Side-chain preferences of an antibody Fv modelled against FKBP1A

The target was peptidyl-prolyl cis-trans isomerase FKBP1A: MGVQVETITEGDGRTFPKKGQTVVVHYVGSLENGKKFDSSRDRNKPFKFIIGRCEVIRGWEEGVAQMSVGQRARLTCSPDFAYGATGHPGIIPPNATLTFDVELLRLE

The starting Fv, numbered sequentially along each chain, was: VH: QVQLVQSGAEVKKPGASVKVSCKAFGYDDPLQASHWVRQAPGQGLEWVGWINPESGDTNYAQKFQGRVTMTRDTSISTAYMELSRLRSDDTAVYYCARGQILRKYRYIWGQGTMVTVSS VL: DIQMTQSPSSVSASVGDRVTIACRASESFSNYLNWYQQRPGKAPQLLIYATSFLKSGVPSRFSGSGSGTDFTLTINSLQPEDFATYYCQQLGKDGLTFGGGTKLEIK

This is the structural model for those sequences.
Amino acid sequence: MGVQVETITEGDGRTFPKKGQTVVVHYVGSLENGKKFDSSRDRNKPFKFIIGRCEVIRGWEEGVAQMSVGQRARLTCSPDFAYGATGHPGIIPPNATLTFDVELLRLE
Amino acid sequence: QVQLVQSGAEVKKPGASVKVSCKAFGYDDPLQASHWVRQAPGQGLEWVGWINPESGDTNYAQKFQGRVTMTRDTSISTAYMELSRLRSDDTAVYYCARGQILRKYRYIWGQGTMVTVSS
Amino acid sequence: DIQMTQSPSSVSASVGDRVTIACRASESFSNYLNWYQQRPGKAPQLLIYATSFLKSGVPSRFSGSGSGTDFTLTINSLQPEDFATYYCQQLGKDGLTFGGGTKLEIK
């Protein structure tokens, strides 16, 4: 299955993350039942990570790499591209499909 | 950026209880489980349990069932571990460790709290 | 839950040597294996996450590899500051699981 990227708002179509760059996003993460489990928007603080370093779940490593700056997209991550059979105790159940509303703000 | 600060060292007698605190500073991710891990002098790392700070759900290692209670106070971003009916082999450094949801399976550790149980 | 077996339990080596530490899981569950370095009197410090990725600031003489049930930590060209105990760790079914540790002593 993997990650499905559905555009909500188009980006510039030319500035894509490269391995080793810091990616700056806003996101809202939800379970299949619609329950929000995390949101950078609620904290009013963008989230940063270095792409290509396995810092985040595989669905983000591969999905955000397909986004251009300014793009907002829905990433649907199958369990093997998210937290798999392990889940995240108390937060993400085993074998959960996750949906993220991600906006690529900039690269640094 | 997240930092975990634990309460100070404790000296207790056998049969007493101890309550260790772990306060999170910096940006707070309220959905991350707080793990407790201990290390007796000269020994390895031993998982005690976790608490979900949002729901209050807990899971304890079987060895500690009935003697450990984990709680939290979300208003001050603090998790607690209480161990009762202490005995000398509970002497250890107790660490809290907190996961980061998007940073899969990576943990931030507190500095540790030495608990000494002696008669 | 998943049992982690580290070997050797201790090793003596000289500055400049190559040291390899093994970690075996009782079953294949996750490739998200972490390695920690713990110096005497200090909390464990993350060296390697997700089997092979170095935490920022960790010297390139450290490397990790493995998959399934078999994982290794390698230190190339051992330095005096590498004297420490090393632990492997992953999230098991119930909570955190740790190897028994490997104490590295510099000859």

All structures and outcomes were computational predictions, not laboratory measurements.

The first trial made heavy-chain Arg103Glu and light-chain Phe29Leu and Phe53Tyr in the starting template, and predicted affinity held steady. Glu103 gave up a salt bridge to target Glu55 and a hydrogen bond to target Lys48, suggesting that both were dispensable. Light-chain Leu29 lost target Thr86, while Tyr53 kept the old ring's contacts. The template was retained.

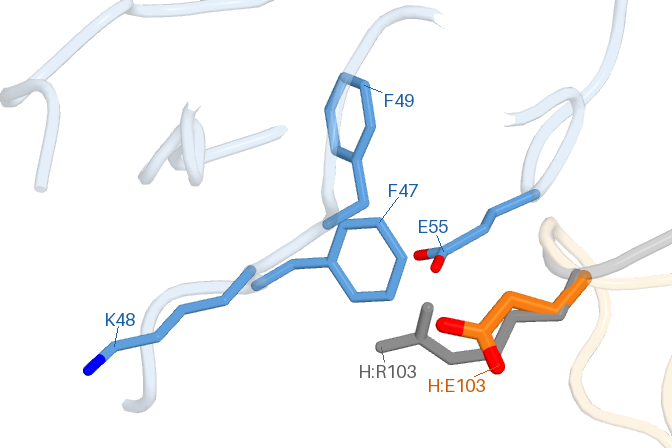
Heavy-chain Arg103Glu near target Phe47, Lys48 and Glu55, with the old side chain gray, the new orange and the target blue. These views use one predicted model apiece and draw its polar contacts as dashes; the discussion ignores those that don't recur across predictions.

Heavy-chain Asp29Leu and Asn52Leu with light-chain Tyr49Phe and Gly92Leu were predicted to impair binding. Leu52 and Phe49 lacked the polar groups that had hydrogen-bonded to the target backbone at Gly90 and Arg53, respectively. These losses may have outweighed Leu29's new contact with target Phe47.

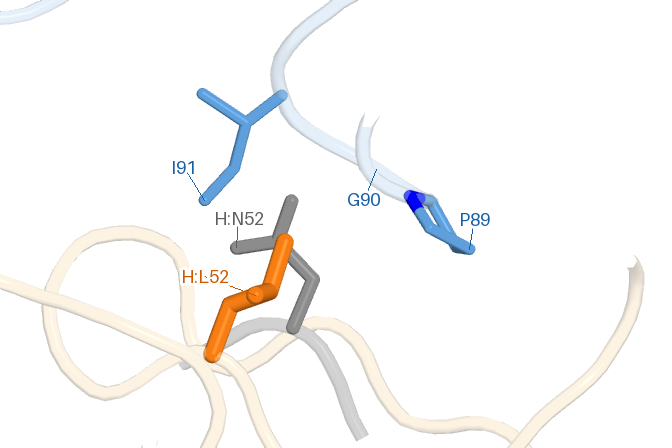
Heavy-chain Asn52Leu beside target Pro89, Gly90 and Ile91.

With heavy-chain Asp29Arg, Trp50Ile and Lys104Phe and light-chain Ala50Phe, predicted affinity fell. Arg29 formed a salt bridge with target Asp38 but approached the target's positive Arg43. Although Phe104 reached target Val56, Ile50 lost target Gly90 and heavy-chain Leu102 lost target Phe100, suggesting a poorer overall fit.

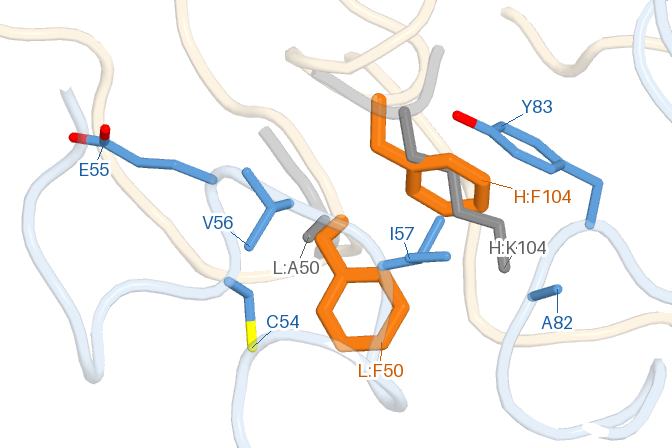
Heavy-chain Lys104Phe and light-chain Ala50Phe among target Cys54, Val56, Ile57 and Tyr83.

Heavy-chain Trp50Asn and Leu102Asn with light-chain Phe29Ala lowered predicted affinity sharply. Leu102, in CDR-H3, had occupied the target's aromatic pocket of Tyr27, Phe47, Trp60 and Phe100. Asparagine hydrogen-bonded to Tyr27 there but lost Phe100, and burying its amide was probably costly. Asn50 also traded tryptophan's packing for a hydrogen bond to target Pro89.

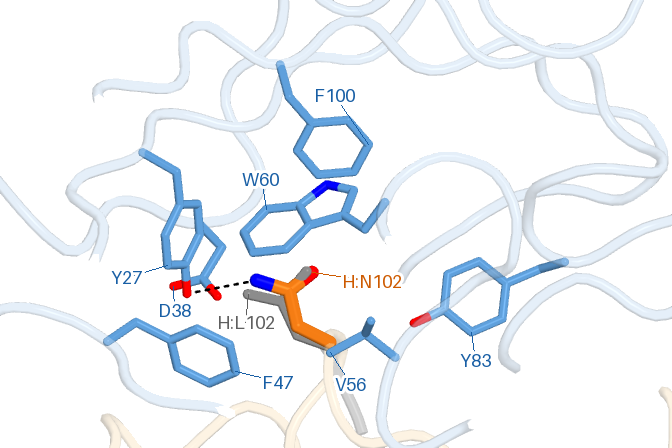
Heavy-chain Leu102Asn among target Tyr27, Phe47, Trp60 and Phe100.

The fifth trial, heavy-chain Arg103Tyr and Tyr105Phe with light-chain Tyr49Asn and Phe53Val, was predicted to impair binding. Lacking a hydroxyl, Phe105 lost hydrogen bonds to the target backbone at Tyr83 and Gly87. The light chain also lost its packing and hydrogen bonds at target Arg53, plausibly because the smaller residues could not replace two aromatic rings.

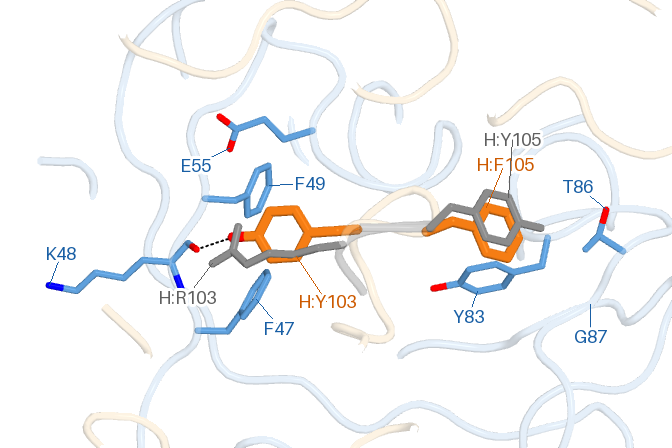
Heavy-chain Arg103Tyr and Tyr105Phe with target Phe47, Glu55, Tyr83 and Gly87.

Heavy-chain Tyr27Arg, Asp28Gly and Asp29Glu with light-chain Tyr32Phe left predicted affinity about level, and the template stood. The original residues made little direct contact, which may explain the tolerance. Glu29 reached target Phe47, while heavy-chain Tyr105 exchanged several contacts for one with target Cys54.

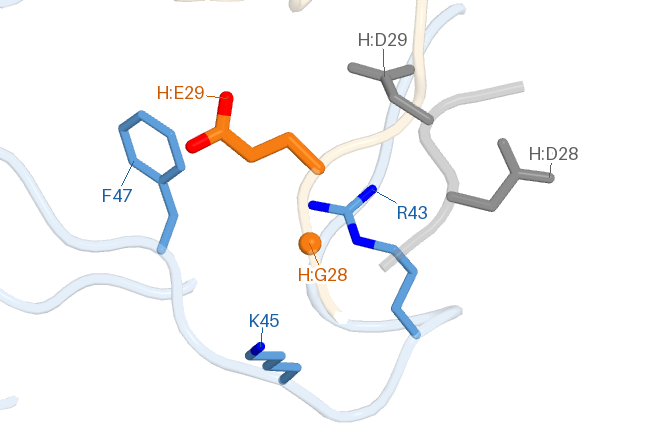
Heavy-chain Asp28Gly and Asp29Glu near target Arg43, Lys45 and Phe47, with the old binder overlaid on the new pose.

After heavy-chain Asp28Ala, Leu31Gly and Tyr105Leu and light-chain Tyr32Leu, predicted affinity fell. Gly31 kept only a trace of leucine's hydrophobic contact with target Phe37 and may have loosened CDR-H1. Leu105 still lay against target Tyr83 but could not form tyrosine's hydrogen bonds, and light-chain Tyr49 lost its bond to target Arg53.

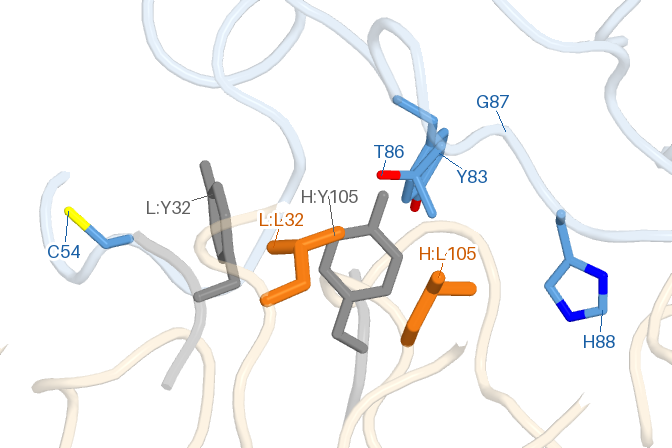
Heavy-chain Tyr105Leu and light-chain Tyr32Leu near target Cys54, Tyr83 and His88.

Three heavy-chain mutations, Ile101Leu, Arg103Leu and Lys104Val, made little difference to predicted affinity and were not kept. Leu101 preserved contacts with target Phe37, Asp38 and Ile91, and Val104 those with target Ile57 and Tyr83. Leu103 remained against target Phe47. This stretch of CDR-H3 apparently did not need its positive charges.

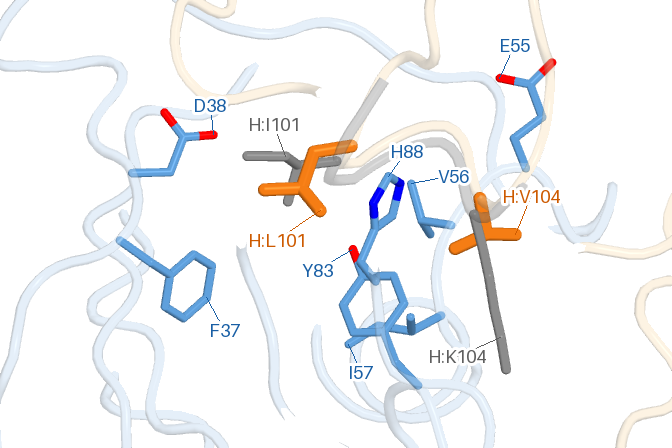
Heavy-chain Ile101Leu and Lys104Val with target Phe37, Asp38, Ile57 and Tyr83.

Heavy-chain Tyr105Ser with light-chain Phe29Ile and Leu91Val was predicted to impair binding severely. All three original residues had rested against target Thr86, with Leu91 also meeting target Pro89. None of the smaller replacements held a stable contact, so uncovering this target loop was a likely cause.

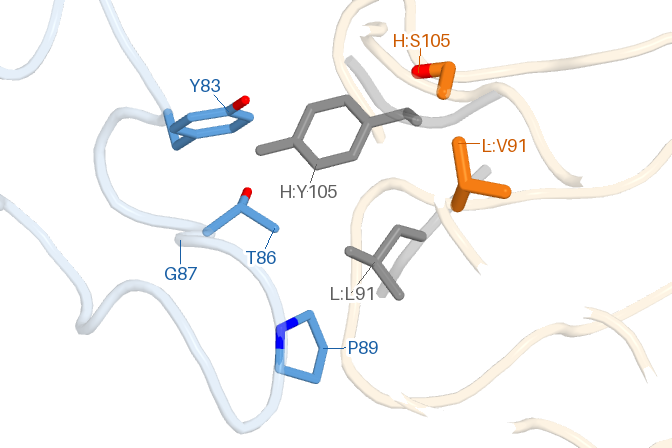
Heavy-chain Tyr105Ser and light-chain Leu91Val near target Tyr83, Thr86 and Pro89.

Heavy-chain Leu31Pro, Leu102Met and Arg103Lys were predicted to improve binding, and this variant became the template. Met102 met the same four aromatic residues as leucine, perhaps fitting them better through its flexibility. Lys103 kept the salt bridge to target Glu55, and heavy-chain Arg106 added another, whereas Pro31 lost target Phe37. No single mutation could be credited.

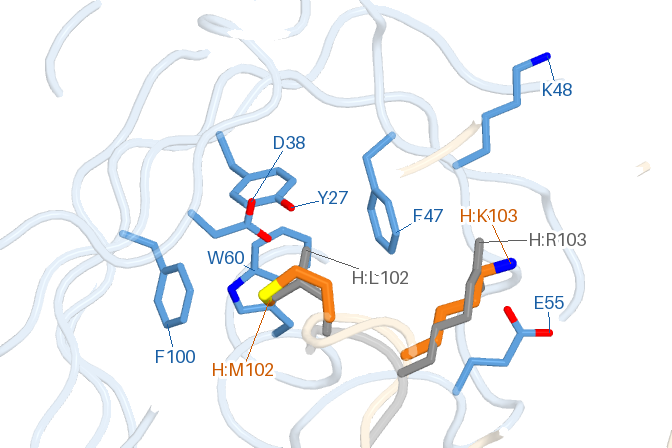
Heavy-chain Leu102Met and Arg103Lys with target Tyr27, Phe47, Glu55, Trp60 and Phe100.

On the new template, heavy-chain Trp50Val and Tyr105Trp with light-chain Phe29Leu and Phe53Glu reduced predicted affinity. Val50 lost target Gly90, and the bulkier Trp105 left the target's Tyr83 region for its Cys54–Ile57 segment. Glu53 replaced aromatic packing with a salt bridge to target Arg53, which apparently did not compensate.

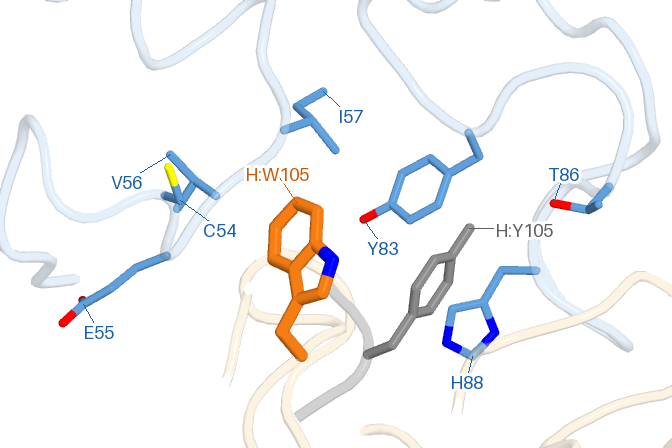
Heavy-chain Tyr105Trp with target Cys54, Ile57, Tyr83 and His88.

When heavy-chain Asp29Ser, Ile101Val and Tyr105Ser were combined, predicted affinity fell steeply. Ser105 again lost all of tyrosine's contacts, the shorter Val101 exchanged target Asp38 for Phe37, and heavy-chain Arg106 lost its salt bridge. A looser CDR-H3 fit seemed likelier to matter than peripheral Ser29.

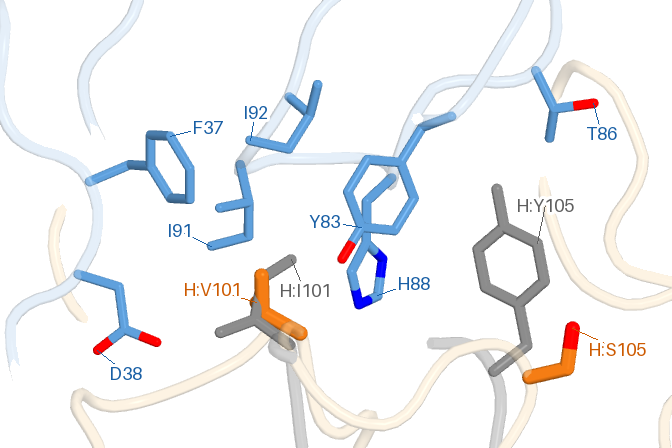
Heavy-chain Ile101Val and Tyr105Ser near target Phe37, Asp38, Tyr83 and His88.

With heavy-chain Pro30Thr, Gln32Ser and Ala33Thr and light-chain Phe29Leu, predicted affinity rose markedly, and all four entered the template. Thr33 supplied a hydrogen bond to the backbone of target Pro89 that alanine's methyl could not. Heavy-chain Asp28 and Pro31 gained contacts with target Lys45 and Asp38, respectively, although heavy-chain Lys103 lost its salt bridge. CDR-H1 may have settled more favorably, but no mutation was tested alone.

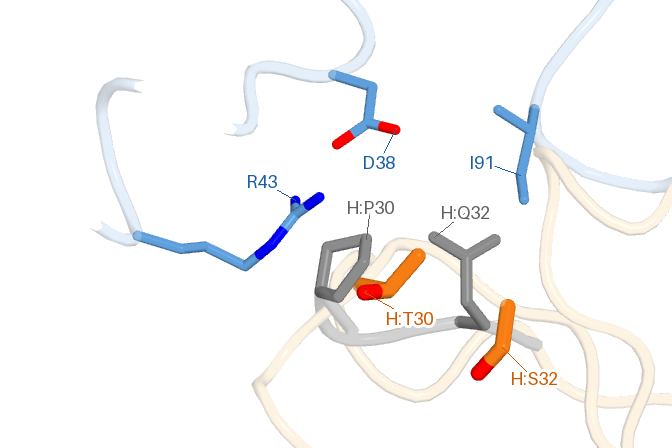
Heavy-chain Pro30Thr and Gln32Ser near target Asp38, Arg43 and Ile91.

Heavy-chain Thr30Trp and Trp50Gln with light-chain Tyr49Asn and Leu91Tyr were predicted to impair binding greatly. The replaced residues had contacted target Arg43, Arg53 and the Thr86–Gly90 loop. The variant could not be placed reliably on the target, so its contacts offered no explanation.

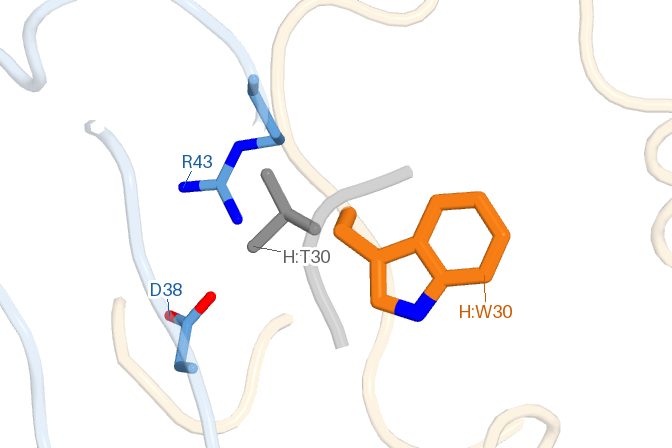
Heavy-chain Thr30Trp near target Asp38 and Arg43, with the variant overlaid on the template's pose.

Heavy-chain Gly99Ser, Tyr105Asp and Arg106Lys with light-chain Tyr32Asp left predicted affinity essentially unchanged and were not adopted. Asp105 lost tyrosine's contacts and sat near the like charge of target Glu55, which Lys106 no longer reached. New hydrogen bonds from Ser99 to target His88 may have compensated, though the contacts did not fully explain the tolerance.

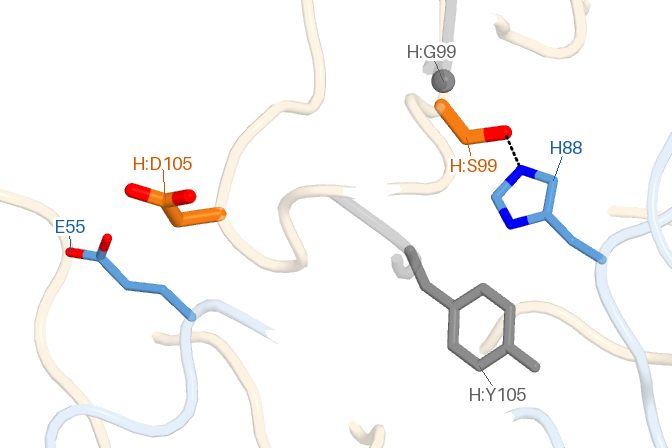
Heavy-chain Tyr105Asp and Gly99Ser near target Glu55 and His88, with the old binder overlaid on the new pose.

The best design thus carried heavy-chain Pro30Thr, Leu31Pro, Gln32Ser, Ala33Thr, Leu102Met and Arg103Lys with light-chain Phe29Leu. Its interface was confidently modelled, and its predicted affinity far exceeded that of the starting Fv.

Its sequence was: VH: QVQLVQSGAEVKKPGASVKVSCKAFGYDDTPSTSHWVRQAPGQGLEWVGWINPESGDTNYAQKFQGRVTMTRDTSISTAYMELSRLRSDDTAVYYCARGQIMKKYRYIWGQGTMVTVSS VL: DIQMTQSPSSVSASVGDRVTIACRASESLSNYLNWYQQRPGKAPQLLIYATSFLKSGVPSRFSGSGSGTDFTLTINSLQPEDFATYYCQQLGKDGLTFGGGTKLEIK

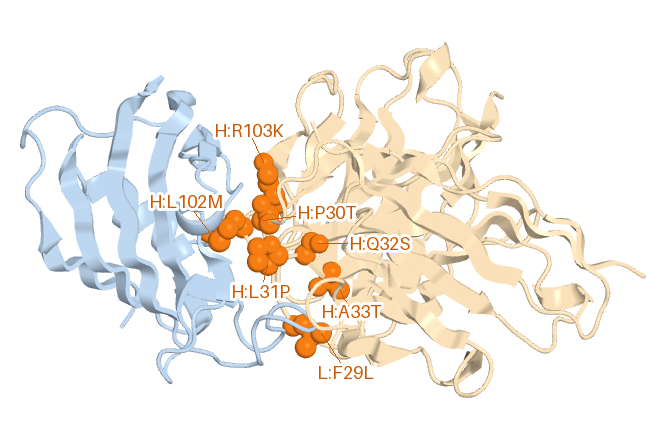
The final complex, with the target pale blue, the binder pale orange and side chains differing from the start as orange spheres.

Taken together, the predictions favored a hydrophobic CDR-H3 core: methionine or leucine at heavy-chain 102 for the target's aromatic pocket, and isoleucine or leucine at 101. Around it, they favored heavy-chain Trp50 and light-chain Leu91 covering target Pro89, heavy-chain Thr33 and Asn52 donating hydrogen bonds to that loop's backbone, and light-chain Tyr49 with an aromatic residue at 53 beside target Arg53 and Cys54. Heavy-chain 103 tolerated positive, negative and nonpolar side chains.

The predictions disfavored a polar amide at heavy-chain 102 and every variant replacing heavy-chain Trp50 or light-chain Tyr49 or Leu91. Tyrosine was the safest choice at heavy-chain 105, where serine twice accompanied large losses, although aspartate was tolerated in one combination. Because mutations always came in groups, each of these preferences remained an inference.